The target is the Hydrophobic surface binding protein A-domain-containing protein from Polyporaceae.

Target sequence: MARFFATATFLTYVSLVASGLAHAAPARRQLGNLECNIDRAEIIFHVATLSGVVNTLGNNTNLVAANNTVDADVMALQSGTQGAGAAIKQIVIALINGEVADPDLRDQVGGNLTVIQGALGDLSSTDNSTSALLDMALTEFTNSVNAANGVVNNCK

Starting minibinder sequence: SDPTLRRLGREFKRLRRELFEAYDAVKEAGDHPTKEQVDAFAQALKDFQDVLEEFEGQNPGPDALEALQLIAARLGEELAEAQRLAQ

Co-folded model of the target and the binder:
Amino acid sequence: MARFFATATFLTYVSLVASGLAHAAPARRQLGNLECNIDRAEIIFHVATLSGVVNTLGNNTNLVAANNTVDADVMALQSGTQGAGAAIKQIVIALINGEVADPDLRDQVGGNLTVIQGALGDLSSTDNSTSALLDMALTEFTNSVNAANGVVNNCK
Amino acid sequence: SDPTLRRLGREFKRLRRELFEAYDAVKEAGDHPTKEQVDAFAQALKDFQDVLEEFEGQNPGPDALEALQLIAARLGEELAEAQRLAQ
């Protein structure tokens, strides 16, 4: 029920975002597009918020993992949010410097979001406060993906 | 903490929208922004920077905060230019 909605929807959604990023026109200058960088600020904020929630989850002992270990899933969340944040920062630096961002950076954002999606889908808890943290992590992941769609539509 | 991060998320969304609108108004004015337009942009940018400062206290990842601060700095340059044009 809730697992079907969250899991199936997110897998399709993240794959669509990654495909959109891969189809971005290469070598086009993205100069002077501060609206695009403001749109990127939303992704950046939600990825950073997710990272804070993940750090709190990392200190938590009430997690259960369905297919992996808890430690592997938490490490995947931590490395996924760090990798997404780093890739987005490099895109921002390139654009502010009047350069074309490396297309691999956009693939790195999509790949790290996929890693986060998989780890969030594998984790659960029966503890109410831990479950609330997982719900917030899922919300911030969803907000990051929604903002990424905004970037694809507005950053050309 | 969780309640603070949720509040900052709501504030960020509102302030991003307000900042985007104020920046658009200054851009549409071209070489002739009014003092009112420039003051609205300055206030929106200040409010956005205040949210970033509070967000820093939530121990976010350094890369994301640095990227947000670079965006804010670039907008500060646009504000300074608009202020010069409004004189």

All structures and outcomes described here are computational predictions, and none has been checked by experiment.

What does Arg6Lys, in the binder's first helix, do to the starting design?

Prediction: The mutation is neutral, so the starting design remains the parent, the best design so far. Arginine rests against target Met136, whereas lysine only grazes it, and binder Tyr23 picks up a contact with target Ile38. The closer fit of arginine appears dispensable.

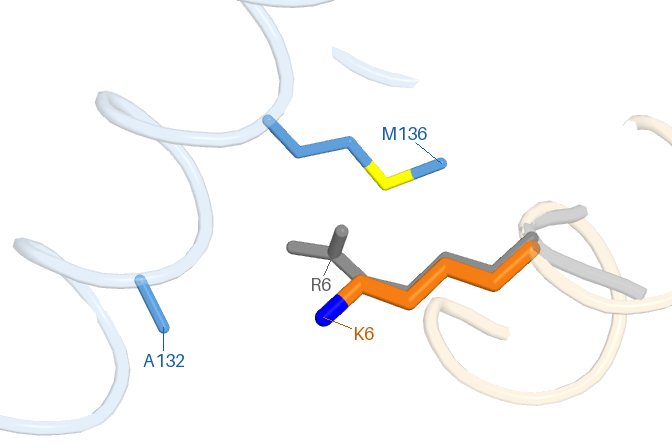
Arg6Lys is shown near target Ala132 and Met136, with the old side chain gray, the new one orange and the target's residues blue. In every panel, a dashed line is a polar contact in that particular model; some don't hold up in repeat predictions, and the text doesn't count them.

How does Leu5Val, one position earlier, compare with the parent?

Prediction: It is tolerated, but is not carried forward. Leucine reaches both Thr49 and Met136 of the target, while the shorter valine keeps only Thr49. Binder Arg6 still covers Met136, which may soften the loss.

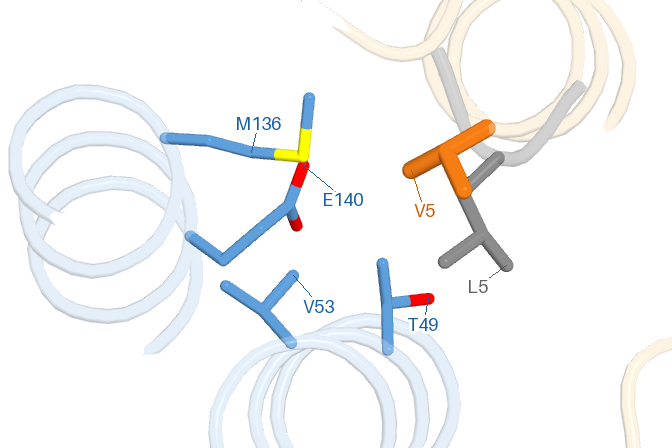
Leu5Val is shown with target Thr49, Val53, Met136 and Glu140.

What happens when Gly9Val adds a side chain to the first helix?

Prediction: The effect is neutral, and the parent stays. Glycine hardly meets target Phe45, but valine sits against both it and Glu140. Elsewhere, binder Asp2 loses its contact with target Met136, and binder Arg16 gains packing on target Glu42 but gives up a hydrogen bond to the Ile38 backbone. Gains and losses may cancel.

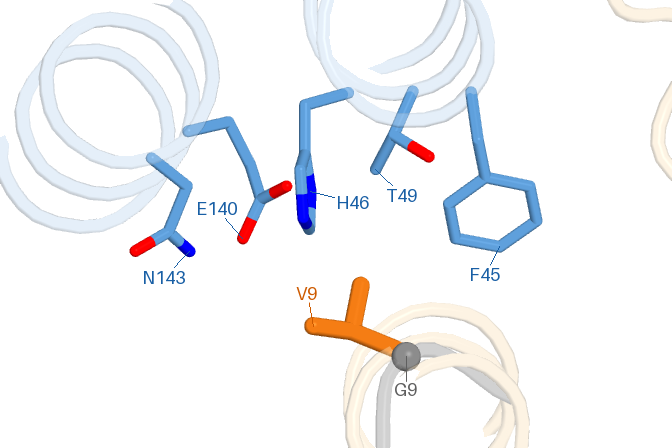
Gly9Val is shown among target residues including Phe45 and Glu140.

What follows from Lys27Gln, which removes a charge late in the first helix?

Prediction: The modelled interface improves, and this candidate becomes the parent. Lysine lies against target Glu35 and forms a salt bridge with it, while glutamine makes only glancing contact. That local loss does not explain the gain. Small adjustments elsewhere might: binder Arg16, Pro60 and Asp63 now meet target Ala41, Ala48 and Gly85, respectively, although binder Ile71 leaves Ala41.

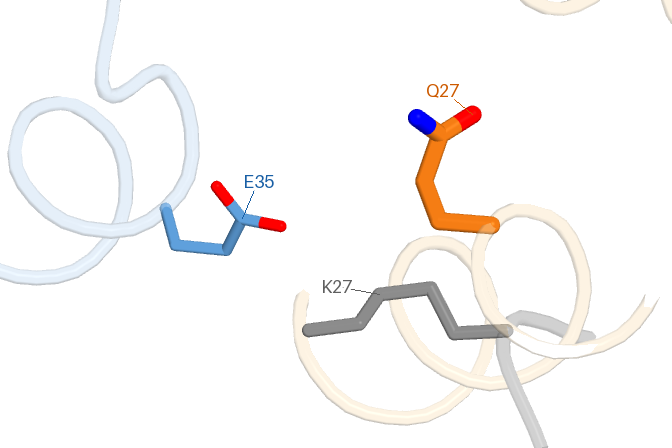
Lys27Gln is shown beside target Glu35.

How does the new parent respond to Tyr23Lys, a turn earlier in that helix?

Prediction: The swap is harmless, and the parent is unchanged. Tyrosine covers target Leu34, Glu35 and Ile38. Lysine keeps the first two and adds a salt bridge to Glu35. The binder also shifts, bringing its Leu19 and Phe41 onto target Leu34 while its Leu5 leaves target Met136. The charge pair and repacking may make up for the ring.

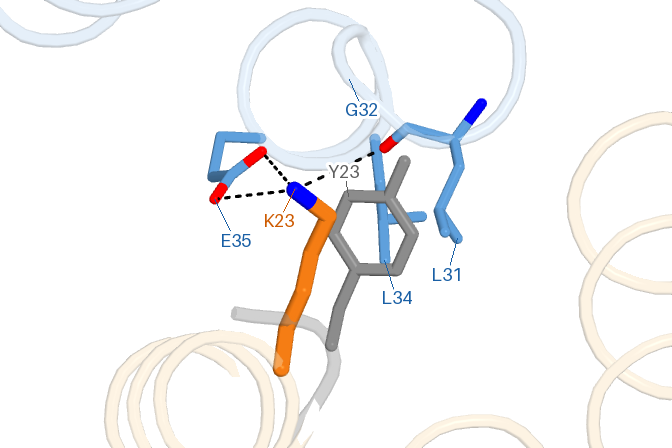
Tyr23Lys is shown with target Leu31, Gly32, Leu34 and Glu35, the old binder laid onto the new pose.

What comes of adding a hydroxyl to the second helix through Phe55Tyr?

Prediction: The mutation is severely damaging and is dropped. Phenylalanine nestles against target Phe45, Ala48 and Thr49. Tyrosine forms hydrogen bonds to Thr49 and the Phe45 backbone, but packs only against Phe45, and binder Pro60 and Asp63 lose their contacts with target Ala48 and Gly85. A hydroxyl needs room and must shed water to enter a nonpolar site, costs these hydrogen bonds probably fail to repay.

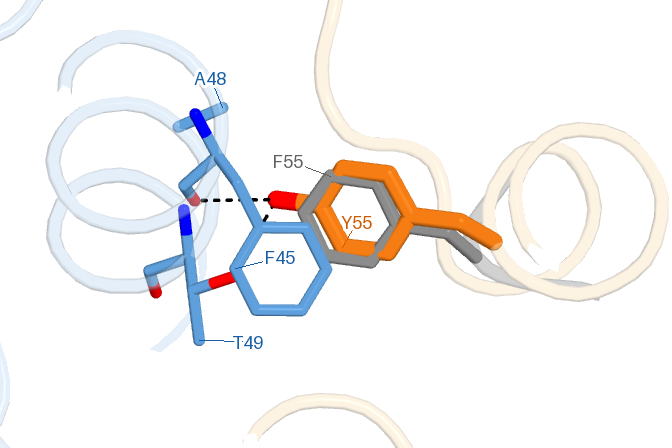
Phe55Tyr is shown against target Phe45, Ala48 and Thr49.

What if Tyr23Leu puts an aliphatic side chain in the first helix?

Prediction: The modelled interface deteriorates, so tyrosine stays. Its packing against target Leu34, Glu35 and Ile38 dwindles to a faint touch on Ile38, though binder Phe20 gains target Asp39. Leucine seems too short to span this patch and, unlike lysine, offers Glu35 no partner.

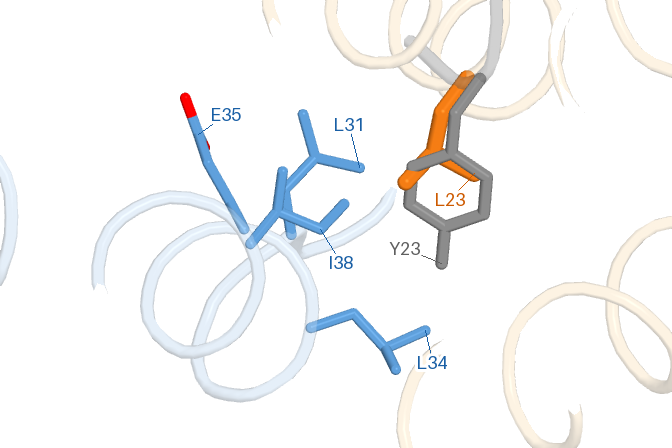
Tyr23Leu is shown with target Leu31, Leu34, Glu35 and Ile38.

How does a small polar residue fare there, in Tyr23Asn?

Prediction: It is deleterious and is set aside. Asparagine loses the tyrosine's contact with target Leu34 and only brushes Glu35 and Ile38. Polarity without reach appears insufficient.

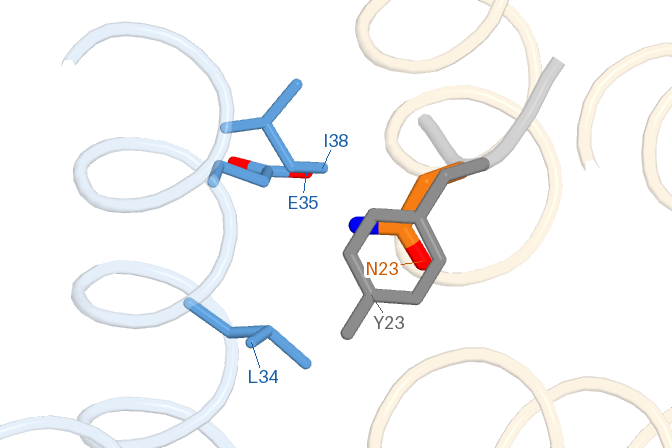
Tyr23Asn is shown beside target Leu34, Glu35 and Ile38.

In the third helix, what is the effect of Arg74Met?

Prediction: This mutation is harmful, and the parent keeps arginine. That side chain lies against target Leu34 and Ile96, whereas methionine finds no lasting contact. The pose shifts, and despite a new hydrogen bond to target Asn55, binder Leu5, Ala67 and Leu75 lose target Met136, Val92 and Ile38, respectively. Arginine may suit the site because its long stem can cover nonpolar residues while its charged tip stays in water.

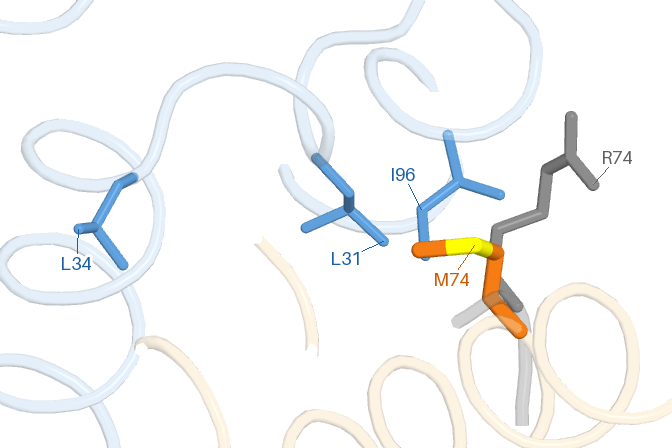
Arg74Met is shown with target Leu31, Leu34 and Ile96.

Back in the first helix, what does removing a hydroxyl with Tyr23Phe do?

Prediction: The change is damaging and is not kept. Phenylalanine still meets target Leu34, Glu35 and Ile38, so the local contacts do not explain the result. Binder Arg16 loses target Ala41, but it also does so with the tolerated lysine. Taken together, the variants suggest that position 23 prefers a long side chain with a polar tip, perhaps because target Glu35 is close.

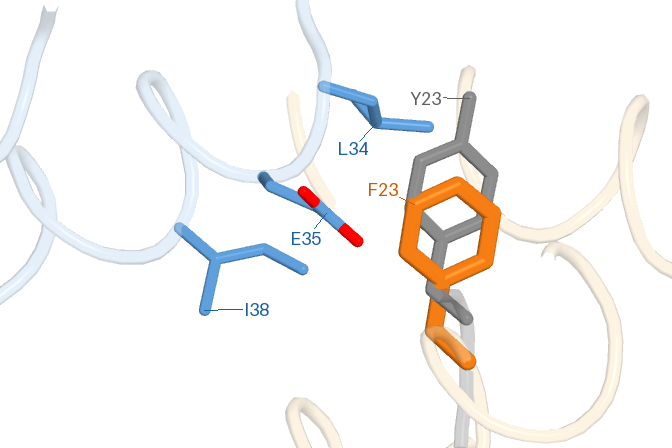
Tyr23Phe is shown next to target Leu34, Glu35 and Ile38.

What happens when Ala64Leu enlarges a side chain early in the third helix?

Prediction: The modelled interface deteriorates, and alanine remains. Alanine touches target Ala48, while leucine also reaches Ile44, Val47, Gly85 and Ile88. Yet binder Pro60 loses target Ala48, and binder Arg16 and Tyr23 lose target Ala41 and Glu35. The extra bulk may act as a wedge, making local contacts at the expense of the overall fit.

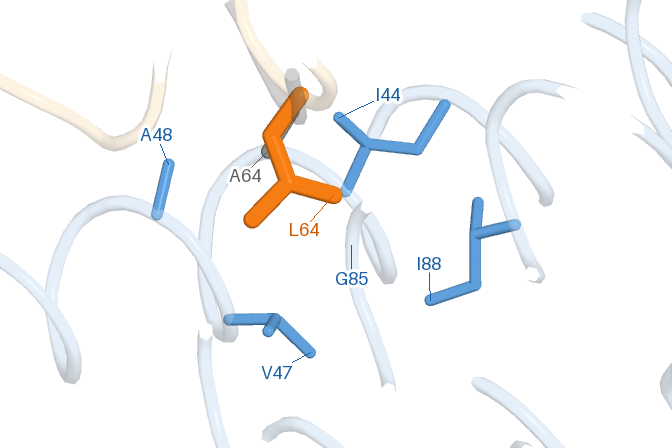
Ala64Leu is shown amid target Ile44, Val47, Ala48, Gly85 and Ile88.

Next door, how does Asp63Asn, an exchange of acid for amide, turn out?

Prediction: It is deleterious, leaving the parent in place. Asparagine preserves the packing against target Gly85, Ala86 and Lys89 but cannot form aspartate's salt bridge with Lys89. Because the two side chains are so alike in shape, the missing charge is the likely cause.

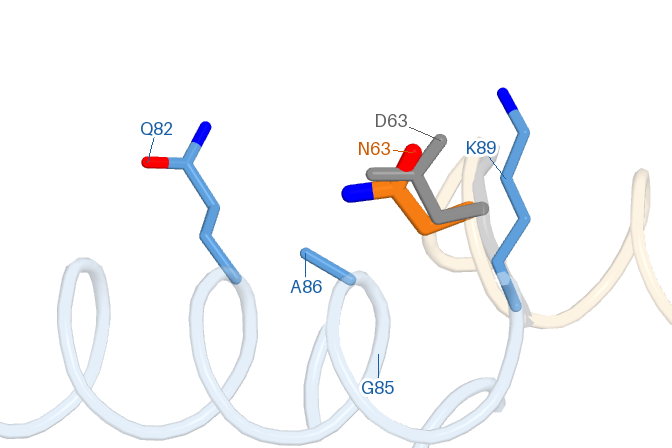
Asp63Asn is shown with target Gln82, Gly85, Ala86 and Lys89.

What results when Phe55Ile replaces a ring in the second helix with a branched chain?

Prediction: The substitution is harmful and is discarded. Isoleucine holds on to target Phe45 but no longer reaches Ala48 or Thr49, and binder Ile71 slips off target Asn37. Alongside the tyrosine result, this suggests that the site wants both the span of a ring and a nonpolar tip.

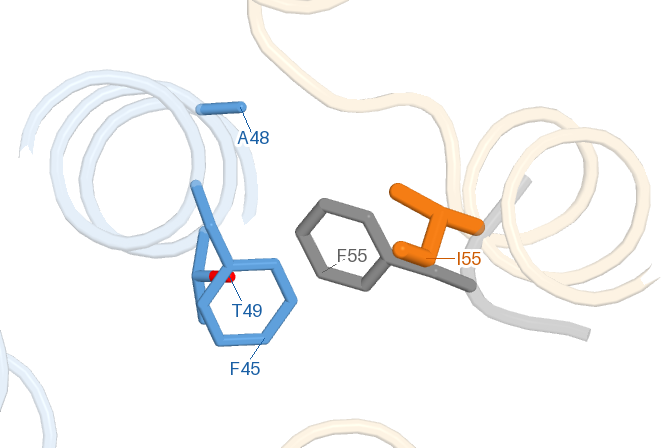
Phe55Ile is shown near target Phe45, Ala48 and Thr49.

What about Asp31Glu, in a binder loop?

Prediction: It is neutral and is not adopted. Neither residue makes a persistent contact with the target, and the charge is the same, so there is probably little for the interface to register.

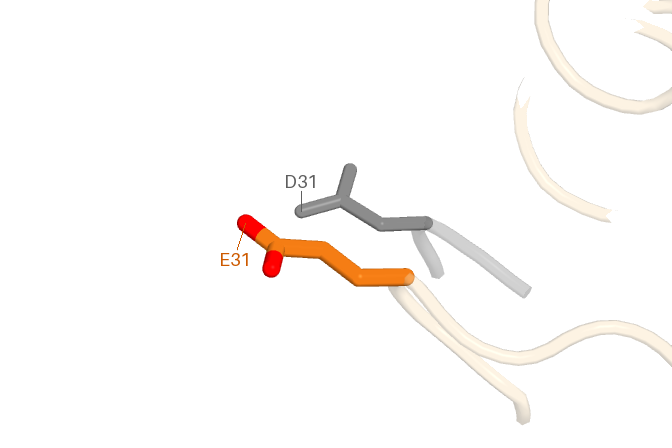
Asp31Glu is shown alone, with no target residue close enough to be drawn.

How does trimming one carbon with Ile71Val, in the third helix, affect the design?

Prediction: The trim is damaging, so isoleucine is retained. Isoleucine fits against target Asn37 and Val92, whereas valine merely skims Val92 and Ile96. Even a conservative mutation can matter if, as seems likely here, it leaves a gap between two surfaces.

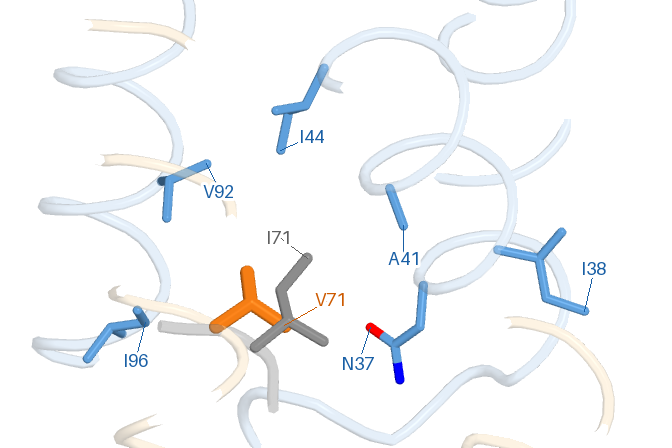
Ile71Val is shown among target residues including Asn37, Val92 and Ile96.

At the start of the first helix, what does Asp2Ile do?

Prediction: The mutation is beneficial and joins Lys27Gln in a new parent. Aspartate scarcely reaches target Met136, but isoleucine settles against both Leu133 and Met136. Binder Lys13 and Leu68 also gain contacts with target Glu42 and Phe45, respectively. A hydrocarbon side chain plausibly suits the leucine and methionine patch better than a carboxylate, which prefers water.

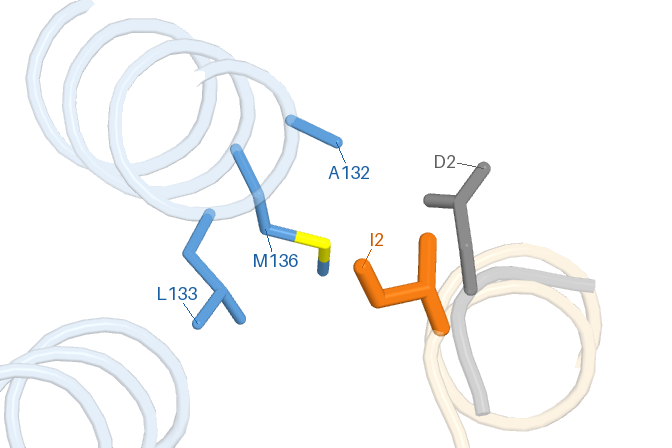
Asp2Ile is shown with target Ala132, Leu133 and Met136.

How does this parent take Gly61Asp, in the loop before the third helix?

Prediction: It is tolerated, though the parent keeps glycine. Both residues form a backbone-to-backbone hydrogen bond with target Ala48, which may be why the side chain matters little. Farther away, binder Arg17 gains a salt bridge to target Glu35 as binder Arg16 loses one to target Asp39, with no apparent net effect.

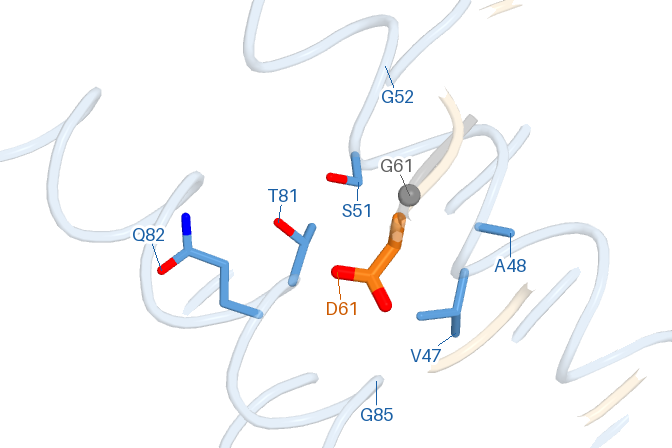
Gly61Asp is shown among target residues including Ala48, Ser51 and Gln82.

What is the outcome of Arg16Val, in the middle of the first helix?

Prediction: It is advantageous and is carried forward. Arginine contacts target Ile38, Asp39, Ala41 and Glu42, with salt bridges to both acids, while valine keeps only Ile38. Its neighbours rearrange: binder Arg17 pairs with target Glu35 and leans on Ile38, binder Phe20 moves from those two residues to target Asn37, and binder Tyr23 leaves target Leu34. A compact nonpolar residue may let the helix seat better, but the contacts alone do not settle the cause, since Arg17 makes the same gains in the neutral Gly61Asp candidate.

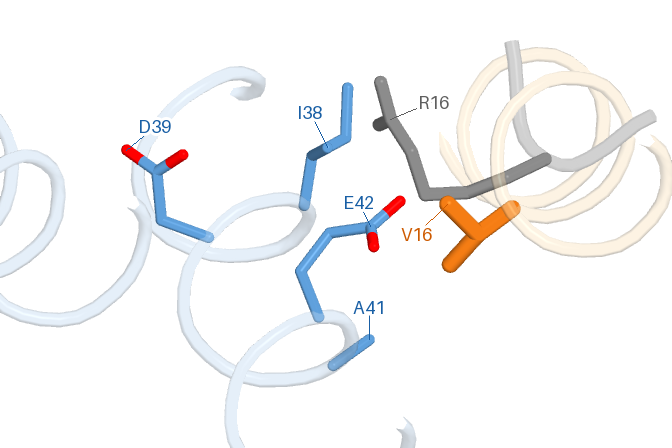
Arg16Val is shown with target Ile38, Asp39, Ala41 and Glu42.

The best design overall is Asp2Ile + Arg16Val + Lys27Gln. Its interface is modelled with confidence and is predicted to be far better than that of the starting design.

Final sequence: SIPTLRRLGREFKRLVRELFEAYDAVQEAGDHPTKEQVDAFAQALKDFQDVLEEFEGQNPGPDALEALQLIAARLGEELAEAQRLAQ

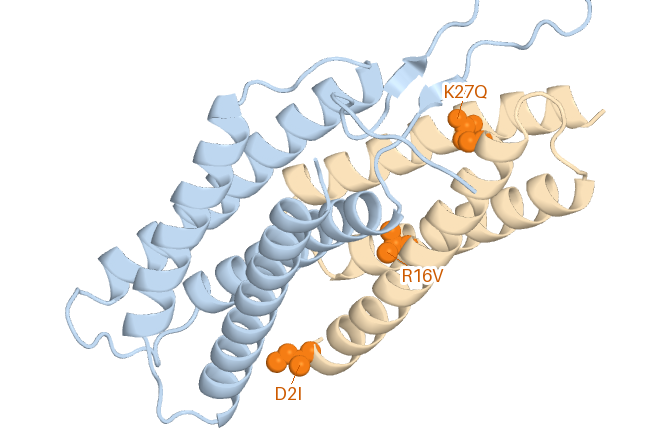
The whole final complex is shown with the target pale blue, the binder pale orange and the side chains that differ from the start as orange spheres.

Against this target, the predictions favor a closely fitted nonpolar core. Binder Phe55 supplies a plain aromatic ring for target Phe45, Ala48 and Thr49, binder Ile71 has the length to reach target Val92, and binder Ala64 stays small against target Ala48. Binder Phe12 and Leu68 also meet target Phe45, though no candidate tests them. Around this core, the models favor a negative charge at binder position 63 for target Lys89, arginine at 74 alongside target Ile96, and a nonpolar side chain at 2 for target Leu133 and Met136.

Further along the first helix, they prefer compact valine at 16 against target Ile38 and uncharged glutamine at 27. Position 23 does best with a long, polar-tipped side chain, although that comparison comes from a parent that still has Arg16.

The predictions argue against a hydroxyl or a smaller branched chain at binder position 55, extra bulk at 64, shortening at 71, and removing the charge at 63 or 74. They also favor judging each contact in its setting: the salt bridge from binder Asp63 appears to matter, yet the modelled interface improves when the salt-bridging residues at 16 and 27 are replaced.